# Reading a minibinder interface on a RelE/StbE family toxin

A phenylalanine on one strand of the target offered a binder two kinds of contact: an aromatic ring to lean against and a backbone available for hydrogen bonding. The target was a type II toxin-antitoxin system mRNA interferase toxin of the RelE/StbE family, from Leptolyngbyaceae. Nothing was measured in a laboratory; structures and outcomes alike were computed.

Target sequence: MAYRVEFKTEALAEIERLSPTNQERVLRKIRWLGDHFEQLTPQALTGNLSGLFKLRIGDYRSLYSFNDETELITIHRIGHRSGIYL

Starting minibinder, 94 residues: DEEEFEELIEEAEEIMQKLFVYVFDIDFIIKFIRVKKEIRENPNNKKEFKKYLRKFLRLVSADAGDDDDDDDDEDDDFSQAIKELKKILEKLEQ

Modelled complex:
Amino acid sequence: MAYRVEFKTEALAEIERLSPTNQERVLRKIRWLGDHFEQLTPQALTGNLSGLFKLRIGDYRSLYSFNDETELITIHRIGHRSGIYL
Amino acid sequence: DEEEFEELIEEAEEIMQKLFVYVFDIDFIIKFIRVKKEIRENPNNKKEFKKYLRKFLRLVSADAGDDDDDDDDEDDDFSQAIKELKKILEKLEQ
């Protein structure tokens, strides 16, 4: 049904630094990701970010991984598109 | 003693973060983030953390369904985490 979502401590710290409006926007999109994940084609990253996937949230990105056996999404990073891939 | 209080808060935060997997509530996650930041900026905000922890425990206990009193025969990770949070709250309130 819906995938459950967990956050790495770093990702929560990154959310903490966002404005209140952006914190809510990011969390709503992540909840949406969990609710709809079975119908999505994850967008894979390459290079030193291989194994992670990206979620677009306006000007922000979330980097995540997932496990289909446990139906669990793990949020690794959240940040502005201009710097998150570095 | 204040160092012990800080350690209990950190332990409670780690357990609550793991419990978000079972109860994903945006308003509670945002409140968690803000209470955590408020304590970091002003350690005298410990009372607000205890209030948040009490509300969080009520939320997750309701989602666990009817609590059959003290049935400890099922030792899953969710129930164990809730027991640990309750113990931490007792120490914080002493």

The binder met the target with its first two helices and the loop between them. Each variant was made from the best design so far, called the current lead, and compared with it.

## 1. Binder positions 21 and 68

The first variant had serine in place of Val21 and glycine in place of Asp68. Val21, on helix 1, lay against target Arg4, Glu6 and Leu72; Asp68, in a loop, made no lasting target contact.

With these replacements, the binder was predicted to bind far more tightly, and both were carried forward. Ser21 hydrogen-bonded to target Arg4 and still touched Glu6, while Gly68 stayed off the interface. A small hydroxyl probably suited those charged neighbours better than a hydrophobic branch, though neither replacement was tested alone.

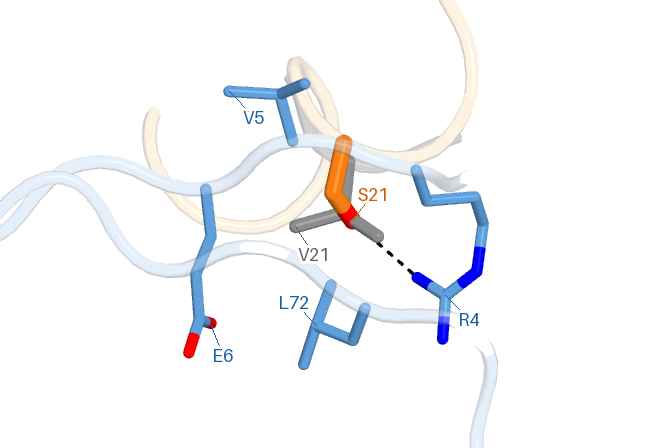
Serine (orange) in place of binder Val21 (gray), with target Arg4, Val5, Glu6 and Leu72 (blue). Dashes in these pictures mark polar contacts in a single prediction; the text counts only contacts that most of the models share.

## 2. Binder positions 17 and 33

Next came phenylalanine in place of Gln17 and valine in place of Ile33. Gln17, on helix 1, hydrogen-bonded to the target's Phe7 backbone and Thr9, and touched Leu12. Ile33, on helix 2, met target Ile15 and Glu16.

Against the current lead, modelled binding was far weaker. Phe17 kept only target Leu12, and Val33 only Glu16. A phenyl ring cannot reproduce an amide's hydrogen bonds and valine is shorter than isoleucine, so either loss may have mattered.

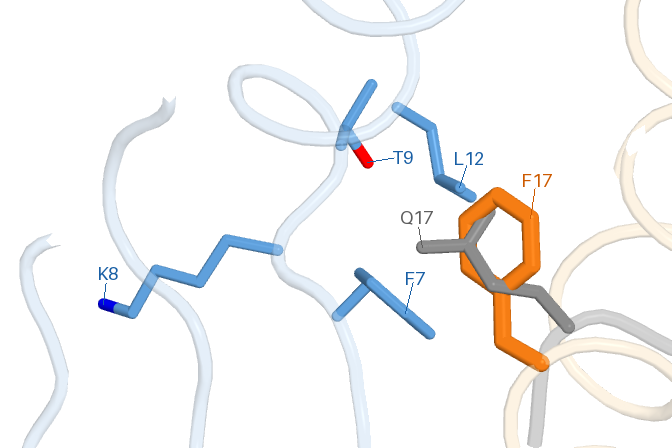
Phenylalanine in place of binder Gln17, with target Phe7, Lys8, Thr9 and Leu12.

## 3. Binder positions 22 and 30

This variant had phenylalanine in place of Tyr22, which touched target Arg4 from helix 1, and leucine in place of binder Ile30, which touched target Glu24 and Leu27 from helix 2.

Binding was expected to be weaker than the current lead's. Those contacts all survived, and Leu30 added target Gln23, so the contacts did not explain the decline.

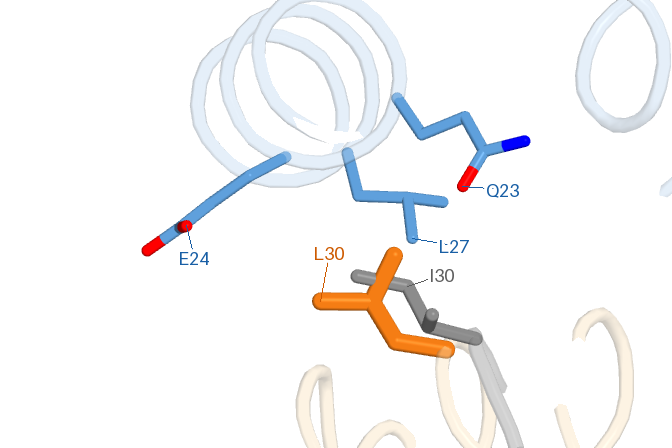
Leucine in place of binder Ile30, with target Gln23, Glu24 and Leu27.

## 4. Binder positions 24 and 30

Serine in place of Phe24 accompanied leucine in place of binder Ile30. From the loop, Phe24 had nestled among the target's Val5, Phe7, Ile30 and Arg31; binder Ile30 had met target Glu24 and Leu27.

With this pair, the binder was predicted to bind far less tightly. No reliable bound arrangement emerged. Removing a large ring from a mostly hydrophobic patch was a plausible cause, though the leucine may have contributed.

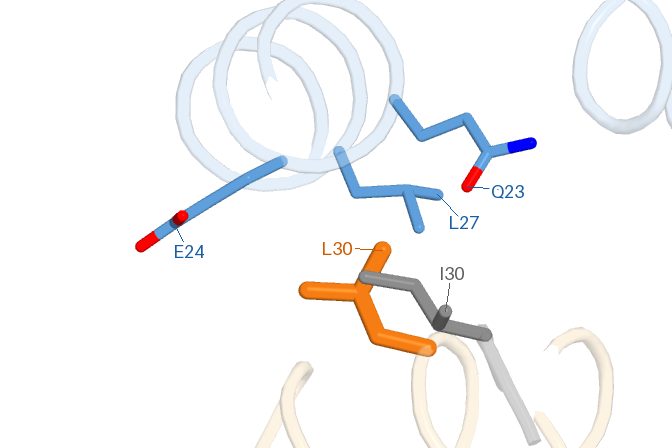
Leucine in place of binder Ile30, shown with target Gln23, Glu24 and Leu27.

## 5. Binder positions 17 and 24

Phenylalanine in place of Gln17 was paired with serine in place of Phe24. Both original residues engaged target Phe7, the first by a hydrogen bond and the second by packing.

Compared with the current lead, the variant bound far more weakly in the prediction. The binder shifted: Phe17 touched target Phe7 and Leu12, Ser24 only grazed Arg31, and binder Ser21 lost its hydrogen bond. Binder Phe20 gained contact with target Val5 and Phe7, apparently too little to compensate.

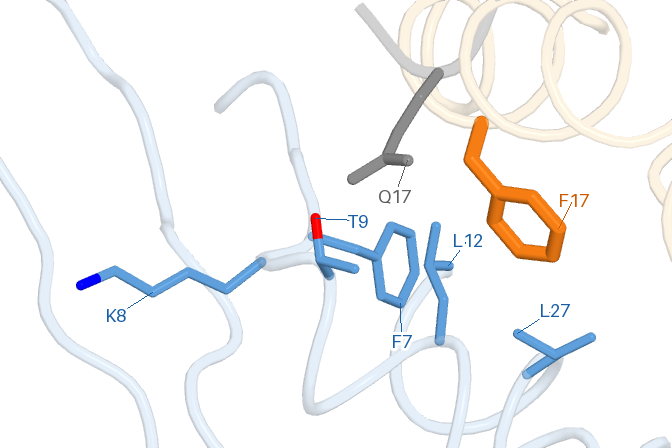
Phenylalanine in place of binder Gln17, with target Phe7, Lys8, Thr9, Leu12 and Leu27.

## 6. Binder positions 24 and 40

Here the binder carried tryptophan in place of Phe24 and methionine in place of Arg40. Phe24 occupied the patch around target Phe7, and Arg40, on helix 2, formed a salt bridge with target Glu16.

Expected binding was far weaker than the current lead's, and the binder could not be placed with confidence. Tryptophan may have been too bulky, and uncharged methionine cannot form a salt bridge; the two effects were not separated.

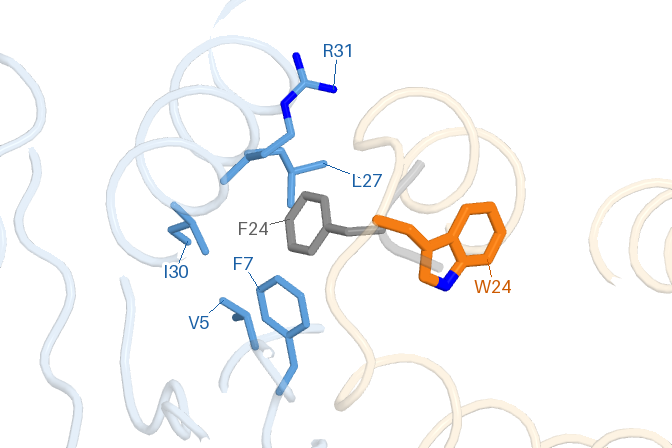
Tryptophan in place of binder Phe24, overlaid on the earlier design's pose, with target Val5, Phe7, Leu27, Ile30 and Arg31.

## 7. Binder positions 17 and 26

This variant put tyrosine in place of Gln17, the hydrogen-bond partner of target Phe7 and Thr9, and valine in place of Ile26, which rested on target Leu27, Arg28 and Arg31 from helix 2.

With these replacements, the binder was predicted to bind less tightly. Tyr17 kept only target Leu12, and Val26 lost Arg31. Binder Asp27 gained a salt bridge to target Arg28, but binder Arg40 lost its bridge to Glu16. Binder Glu13 and Asp27 also approached target Glu16 and Glu24, respectively, so repulsion may have compounded the lost bonds.

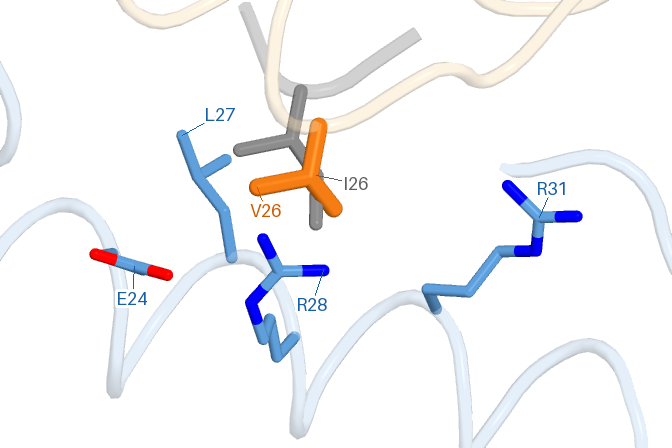
Valine in place of binder Ile26, with target Glu24, Leu27, Arg28 and Arg31.

## 8. Binder positions 17 and 24

Phenylalanine in place of Gln17 came with histidine in place of Phe24, changing the residues that bonded to the target's Phe7 backbone and filled the adjoining patch.

Against the current lead, computed binding was far weaker. The binder sat differently, with Phe17 on target Leu12, Ile15 and Glu16, and His24 hydrogen-bonded to target Glu6. These new contacts probably reflected the loss of both original anchors.

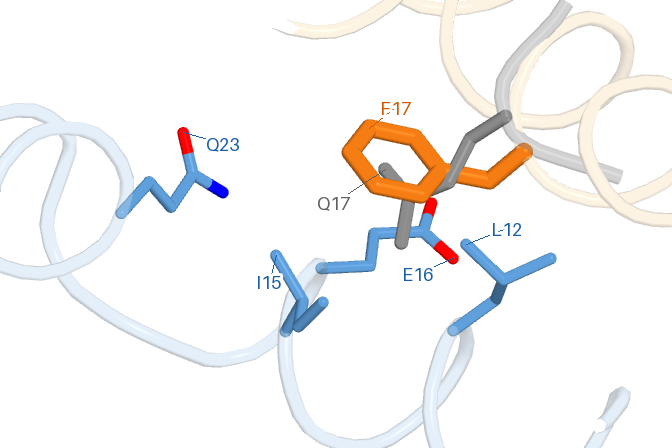
Phenylalanine in place of binder Gln17, with the old binder overlaid on the new pose beside target Leu12, Ile15, Glu16 and Gln23.

## 9. Binder positions 17 and 28

The replacements were arginine in place of Gln17, which engaged target Phe7, Thr9 and Leu12, and leucine in place of Phe28, a helix 2 residue without lasting target contact.

Binding was expected to be stronger than the current lead's, and both replacements were carried forward. Arg17 preserved the hydrogen bonds and the Leu12 contact while also lying along target Lys8 and Thr9. Its long chain, tipped with hydrogen-bond donors, plausibly explained the gain, although Leu28, still off the interface, could have helped indirectly.

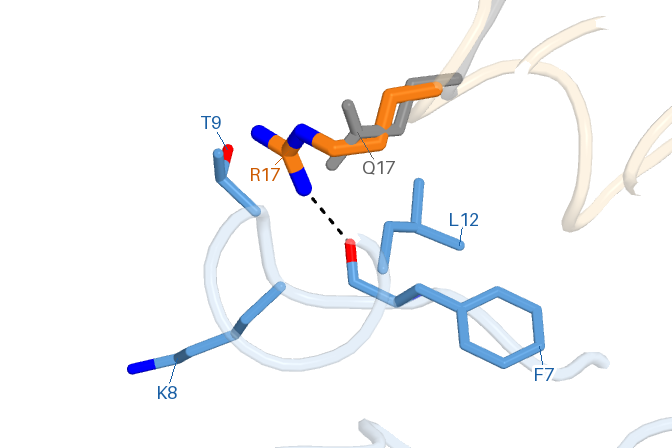
Arginine in place of binder Gln17, with target Phe7, Lys8, Thr9 and Leu12.

## 10. Binder positions 17 and 20

This variant had phenylalanine in place of Arg17, which engaged target Phe7, Lys8, Thr9 and Leu12, and isoleucine in place of Phe20, which brushed target Val5 from helix 1.

With this pair, the binder was predicted to bind far less tightly. Phe17 touched target Phe7, Lys8 and Leu12 without hydrogen bonding, and Ile20 made no lasting contact. Packing alone seemed a poor substitute for the polar bonds.

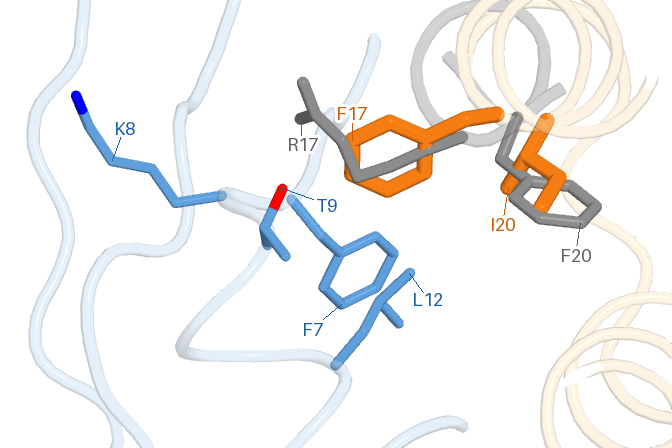
Phenylalanine in place of binder Arg17 and isoleucine in place of Phe20, with target Phe7, Lys8, Thr9 and Leu12.

## 11. Binder positions 17 and 34

Phenylalanine in place of Arg17, the partner of target Phe7 and Thr9, was combined with glutamine in place of Arg34, which lay off the interface on helix 2.

Relative to the current lead, modelled binding was far weaker. Phe17 retained only target Leu12, and Gln34 remained uninvolved. That pointed toward the lost hydrogen bonds at position 17, without proving them responsible.

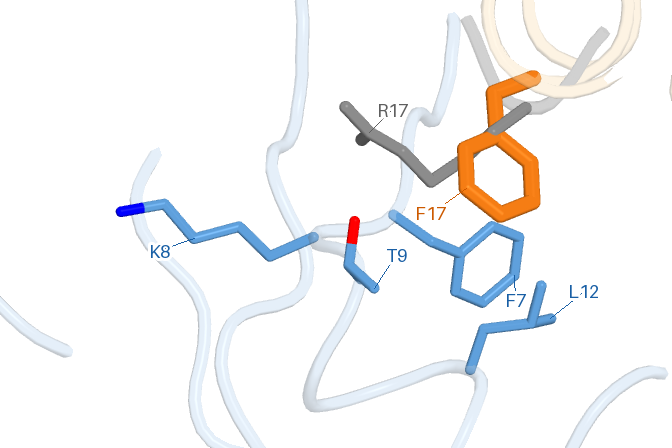
Phenylalanine in place of binder Arg17, with target Phe7, Lys8, Thr9 and Leu12.

## 12. Binder positions 61 and 87

Next came aspartate in place of Ser61, on helix 3, and glutamate in place of Lys87, on helix 4. Neither original residue made persistent contact with the target.

Expected binding was on par with the current lead's, and the replacements were not kept. Both new residues also stayed clear of the target, probably explaining why the added negative charge mattered little.

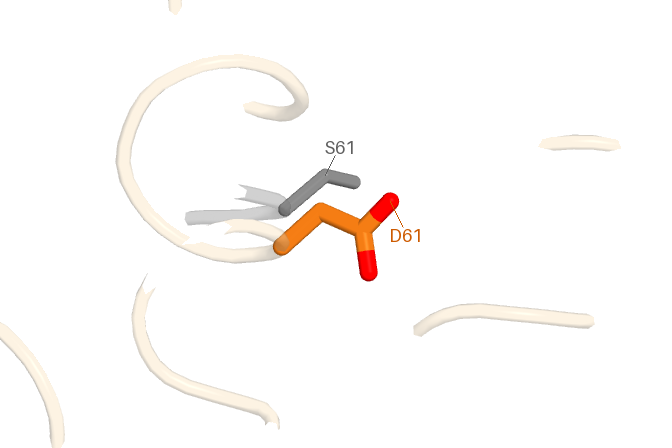
Aspartate in place of binder Ser61, with no target residue near enough to draw.

## 13. Binder positions 20 and 33

This variant put leucine in place of Phe20, which grazed target Val5, and aspartate in place of Ile33, which rested against target Ile15 and Glu16.

With these replacements, the binder was predicted to bind far less tightly, and no dependable complex emerged. Aspartate would have set a negative charge beside a hydrocarbon side chain and another acid, a likely mismatch, though Leu20's share was unknown.

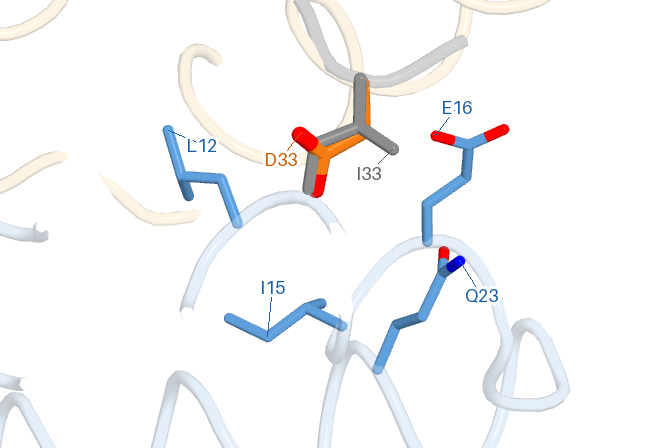
Aspartate in place of binder Ile33, overlaid on the earlier design's pose, with target Leu12, Ile15, Glu16 and Gln23.

## 14. Binder positions 21 and 22

Threonine in place of Ser21 accompanied arginine in place of Tyr22. Ser21 hydrogen-bonded to target Arg4 and touched Glu6, while Tyr22 leaned on the same arginine.

Against the current lead, computed binding was far weaker. Thr21 touched target Val5 and Glu6 but lost the hydrogen bond despite its hydroxyl, and Arg22 brought positive charge against target Arg4. Threonine's extra methyl group and the repulsion may both have hurt.

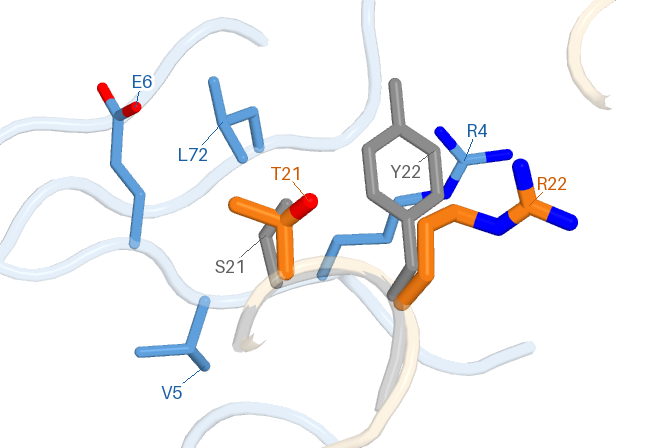
Threonine in place of binder Ser21 and arginine in place of Tyr22, with target Arg4, Val5, Glu6 and Leu72.

## 15. Binder positions 17 and 26

Here the binder had leucine in place of Arg17, which bonded to target Phe7 and Thr9, and threonine in place of Ile26, which met target Leu27, Arg28 and Arg31.

Binding was expected to be far weaker than the current lead's. Leu17 touched only target Leu12, and Thr26 met Glu24 and Leu27. Binder Phe32 lost target Leu12, while binder Asp27 neared the like-charged target Glu24. Lost hydrogen bonds and poorer packing probably acted together.

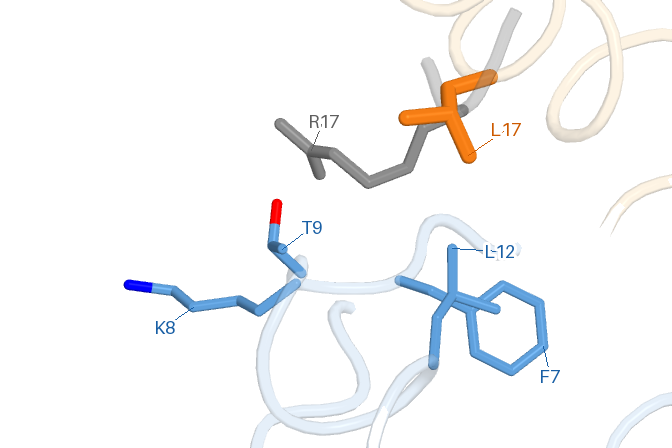
Leucine in place of binder Arg17, with target Phe7, Lys8, Thr9 and Leu12.

## 16. Binder positions 26 and 29

Helix 2 received valine in place of Ile26 and alanine in place of Ile29. Both isoleucines touched target Leu27, and Ile26 also reached Arg28 and Arg31.

With this pair, the binder was predicted to bind far less tightly. Both positions kept their partners. Binder Phe32 lost target Leu12, but binder Phe24 gained target Leu27 and a backbone hydrogen bond to Arg31. The contacts explained little; perhaps the smaller side chains filled the space less completely.

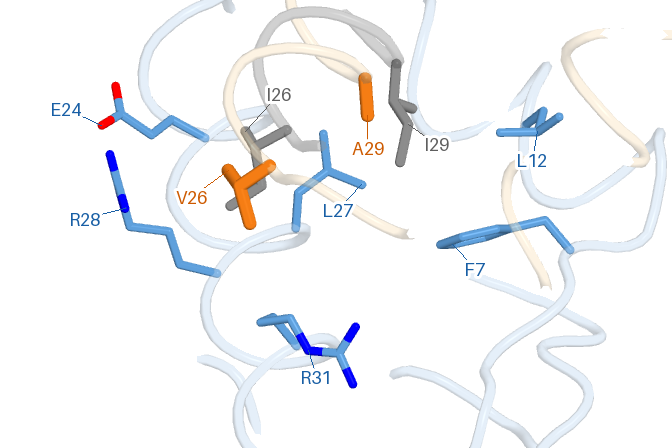
Valine in place of binder Ile26 and alanine in place of Ile29, with target residues including Leu27, Arg28 and Arg31.

## 17. Binder positions 5 and 24

This variant had leucine in place of Phe5, off the interface on helix 1, and histidine in place of Phe24, which contacted the target's Val5, Phe7, Ile30 and Arg31.

Compared with the current lead, modelled binding was far weaker, and the binder's placement was uncertain. Histidine is aromatic but smaller and more polar, so it probably suited the patch poorly. An effect of Leu5 on the binder's fold remained possible.

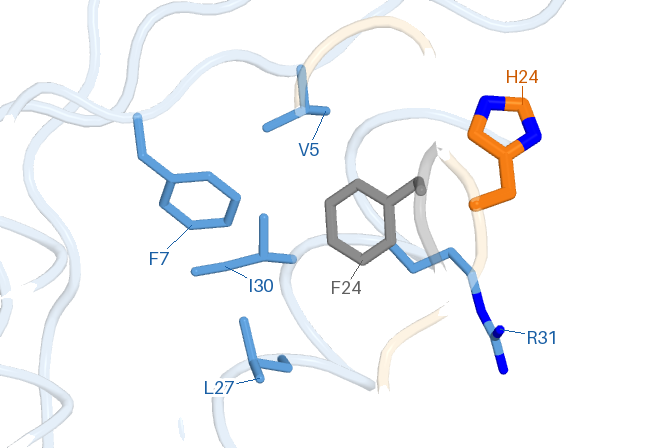
Histidine in place of binder Phe24, overlaid on the earlier design's pose, with target Val5, Phe7, Leu27, Ile30 and Arg31.

## 18. Binder positions 17 and 24

Phenylalanine in place of Arg17 was paired with histidine in place of Phe24. Arg17 had bonded to target Phe7 and Thr9, and Phe24 had covered the neighbouring hydrophobic patch.

Expected binding was far weaker than the current lead's. As in variant 8, the binder sat differently, with Phe17 on target Leu12, Ile15 and Glu16, and His24 on Glu6. The original pair apparently helped set its orientation.

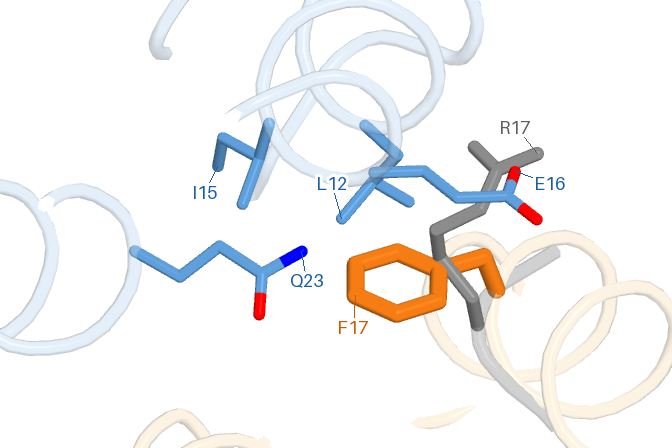
Phenylalanine in place of binder Arg17, with the old binder overlaid on the new pose beside target Leu12, Ile15, Glu16 and Gln23.

## 19. Binder positions 21 and 22

The replacements were phenylalanine in place of Ser21 and arginine in place of Tyr22, both of which had contacted target Arg4.

With these, the binder was predicted to bind far less tightly, and no trustworthy bound structure resulted. Likely causes were a bulky ring where a small hydroxyl had bonded and a positive charge facing the target's arginine.

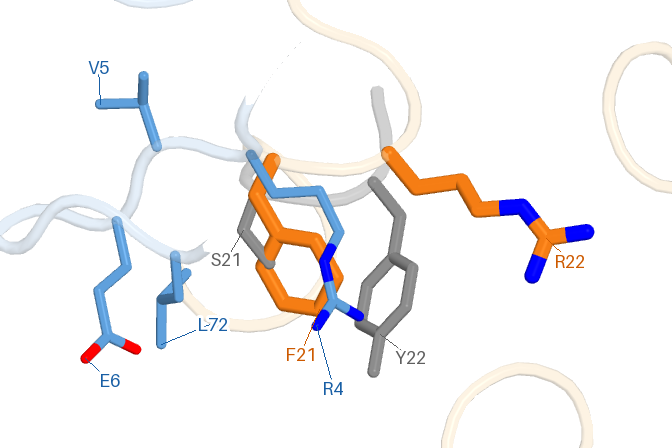
Phenylalanine in place of binder Ser21 and arginine in place of Tyr22, with target Arg4, Val5, Glu6 and Leu72.

## What the predictions favored

The best design was variant 9, carrying Arg17, Ser21, Leu28 and Gly68. It was predicted to bind far more tightly than the starting design, through a confidently modelled interface.

Final sequence: DEEEFEELIEEAEEIMRKLFSYVFDIDLIIKFIRVKKEIRENPNNKKEFKKYLRKFLRLVSADAGDDGDDDDDEDDDFSQAIKELKKILEKLEQ

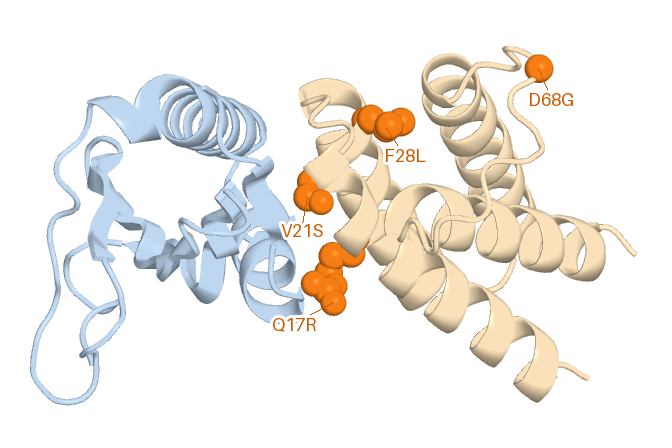
The final complex, with the target pale blue, the binder pale orange and side chains that differ from the start as orange spheres.

Because replacements came in pairs, preferences at single positions remained inferences. Along the target's strand, the predictions favored a long hydrogen-bond donor at binder position 17, with arginine ahead of glutamine, to reach the target's Phe7 backbone and Thr9. Beside target Arg4 they favored a small serine at position 21 and tyrosine at 22. At position 24, phenylalanine best suited the patch formed by the target's Val5, Phe7, Ile30 and Arg31.

On binder helix 2, they favored keeping isoleucines at 26, 29 and 30 around target Leu27 and at 33 against Ile15, with binder Phe32 on target Leu12, and binder Lys37 and Arg40 beside target Glu16.

The choices to avoid, by the same predictions, were phenylalanine, tyrosine or leucine at binder position 17, branched or bulky residues at 21, positive charge at 22, a smaller, more polar or larger side chain at 24, and shortened or polar substitutes for the helix 2 isoleucines.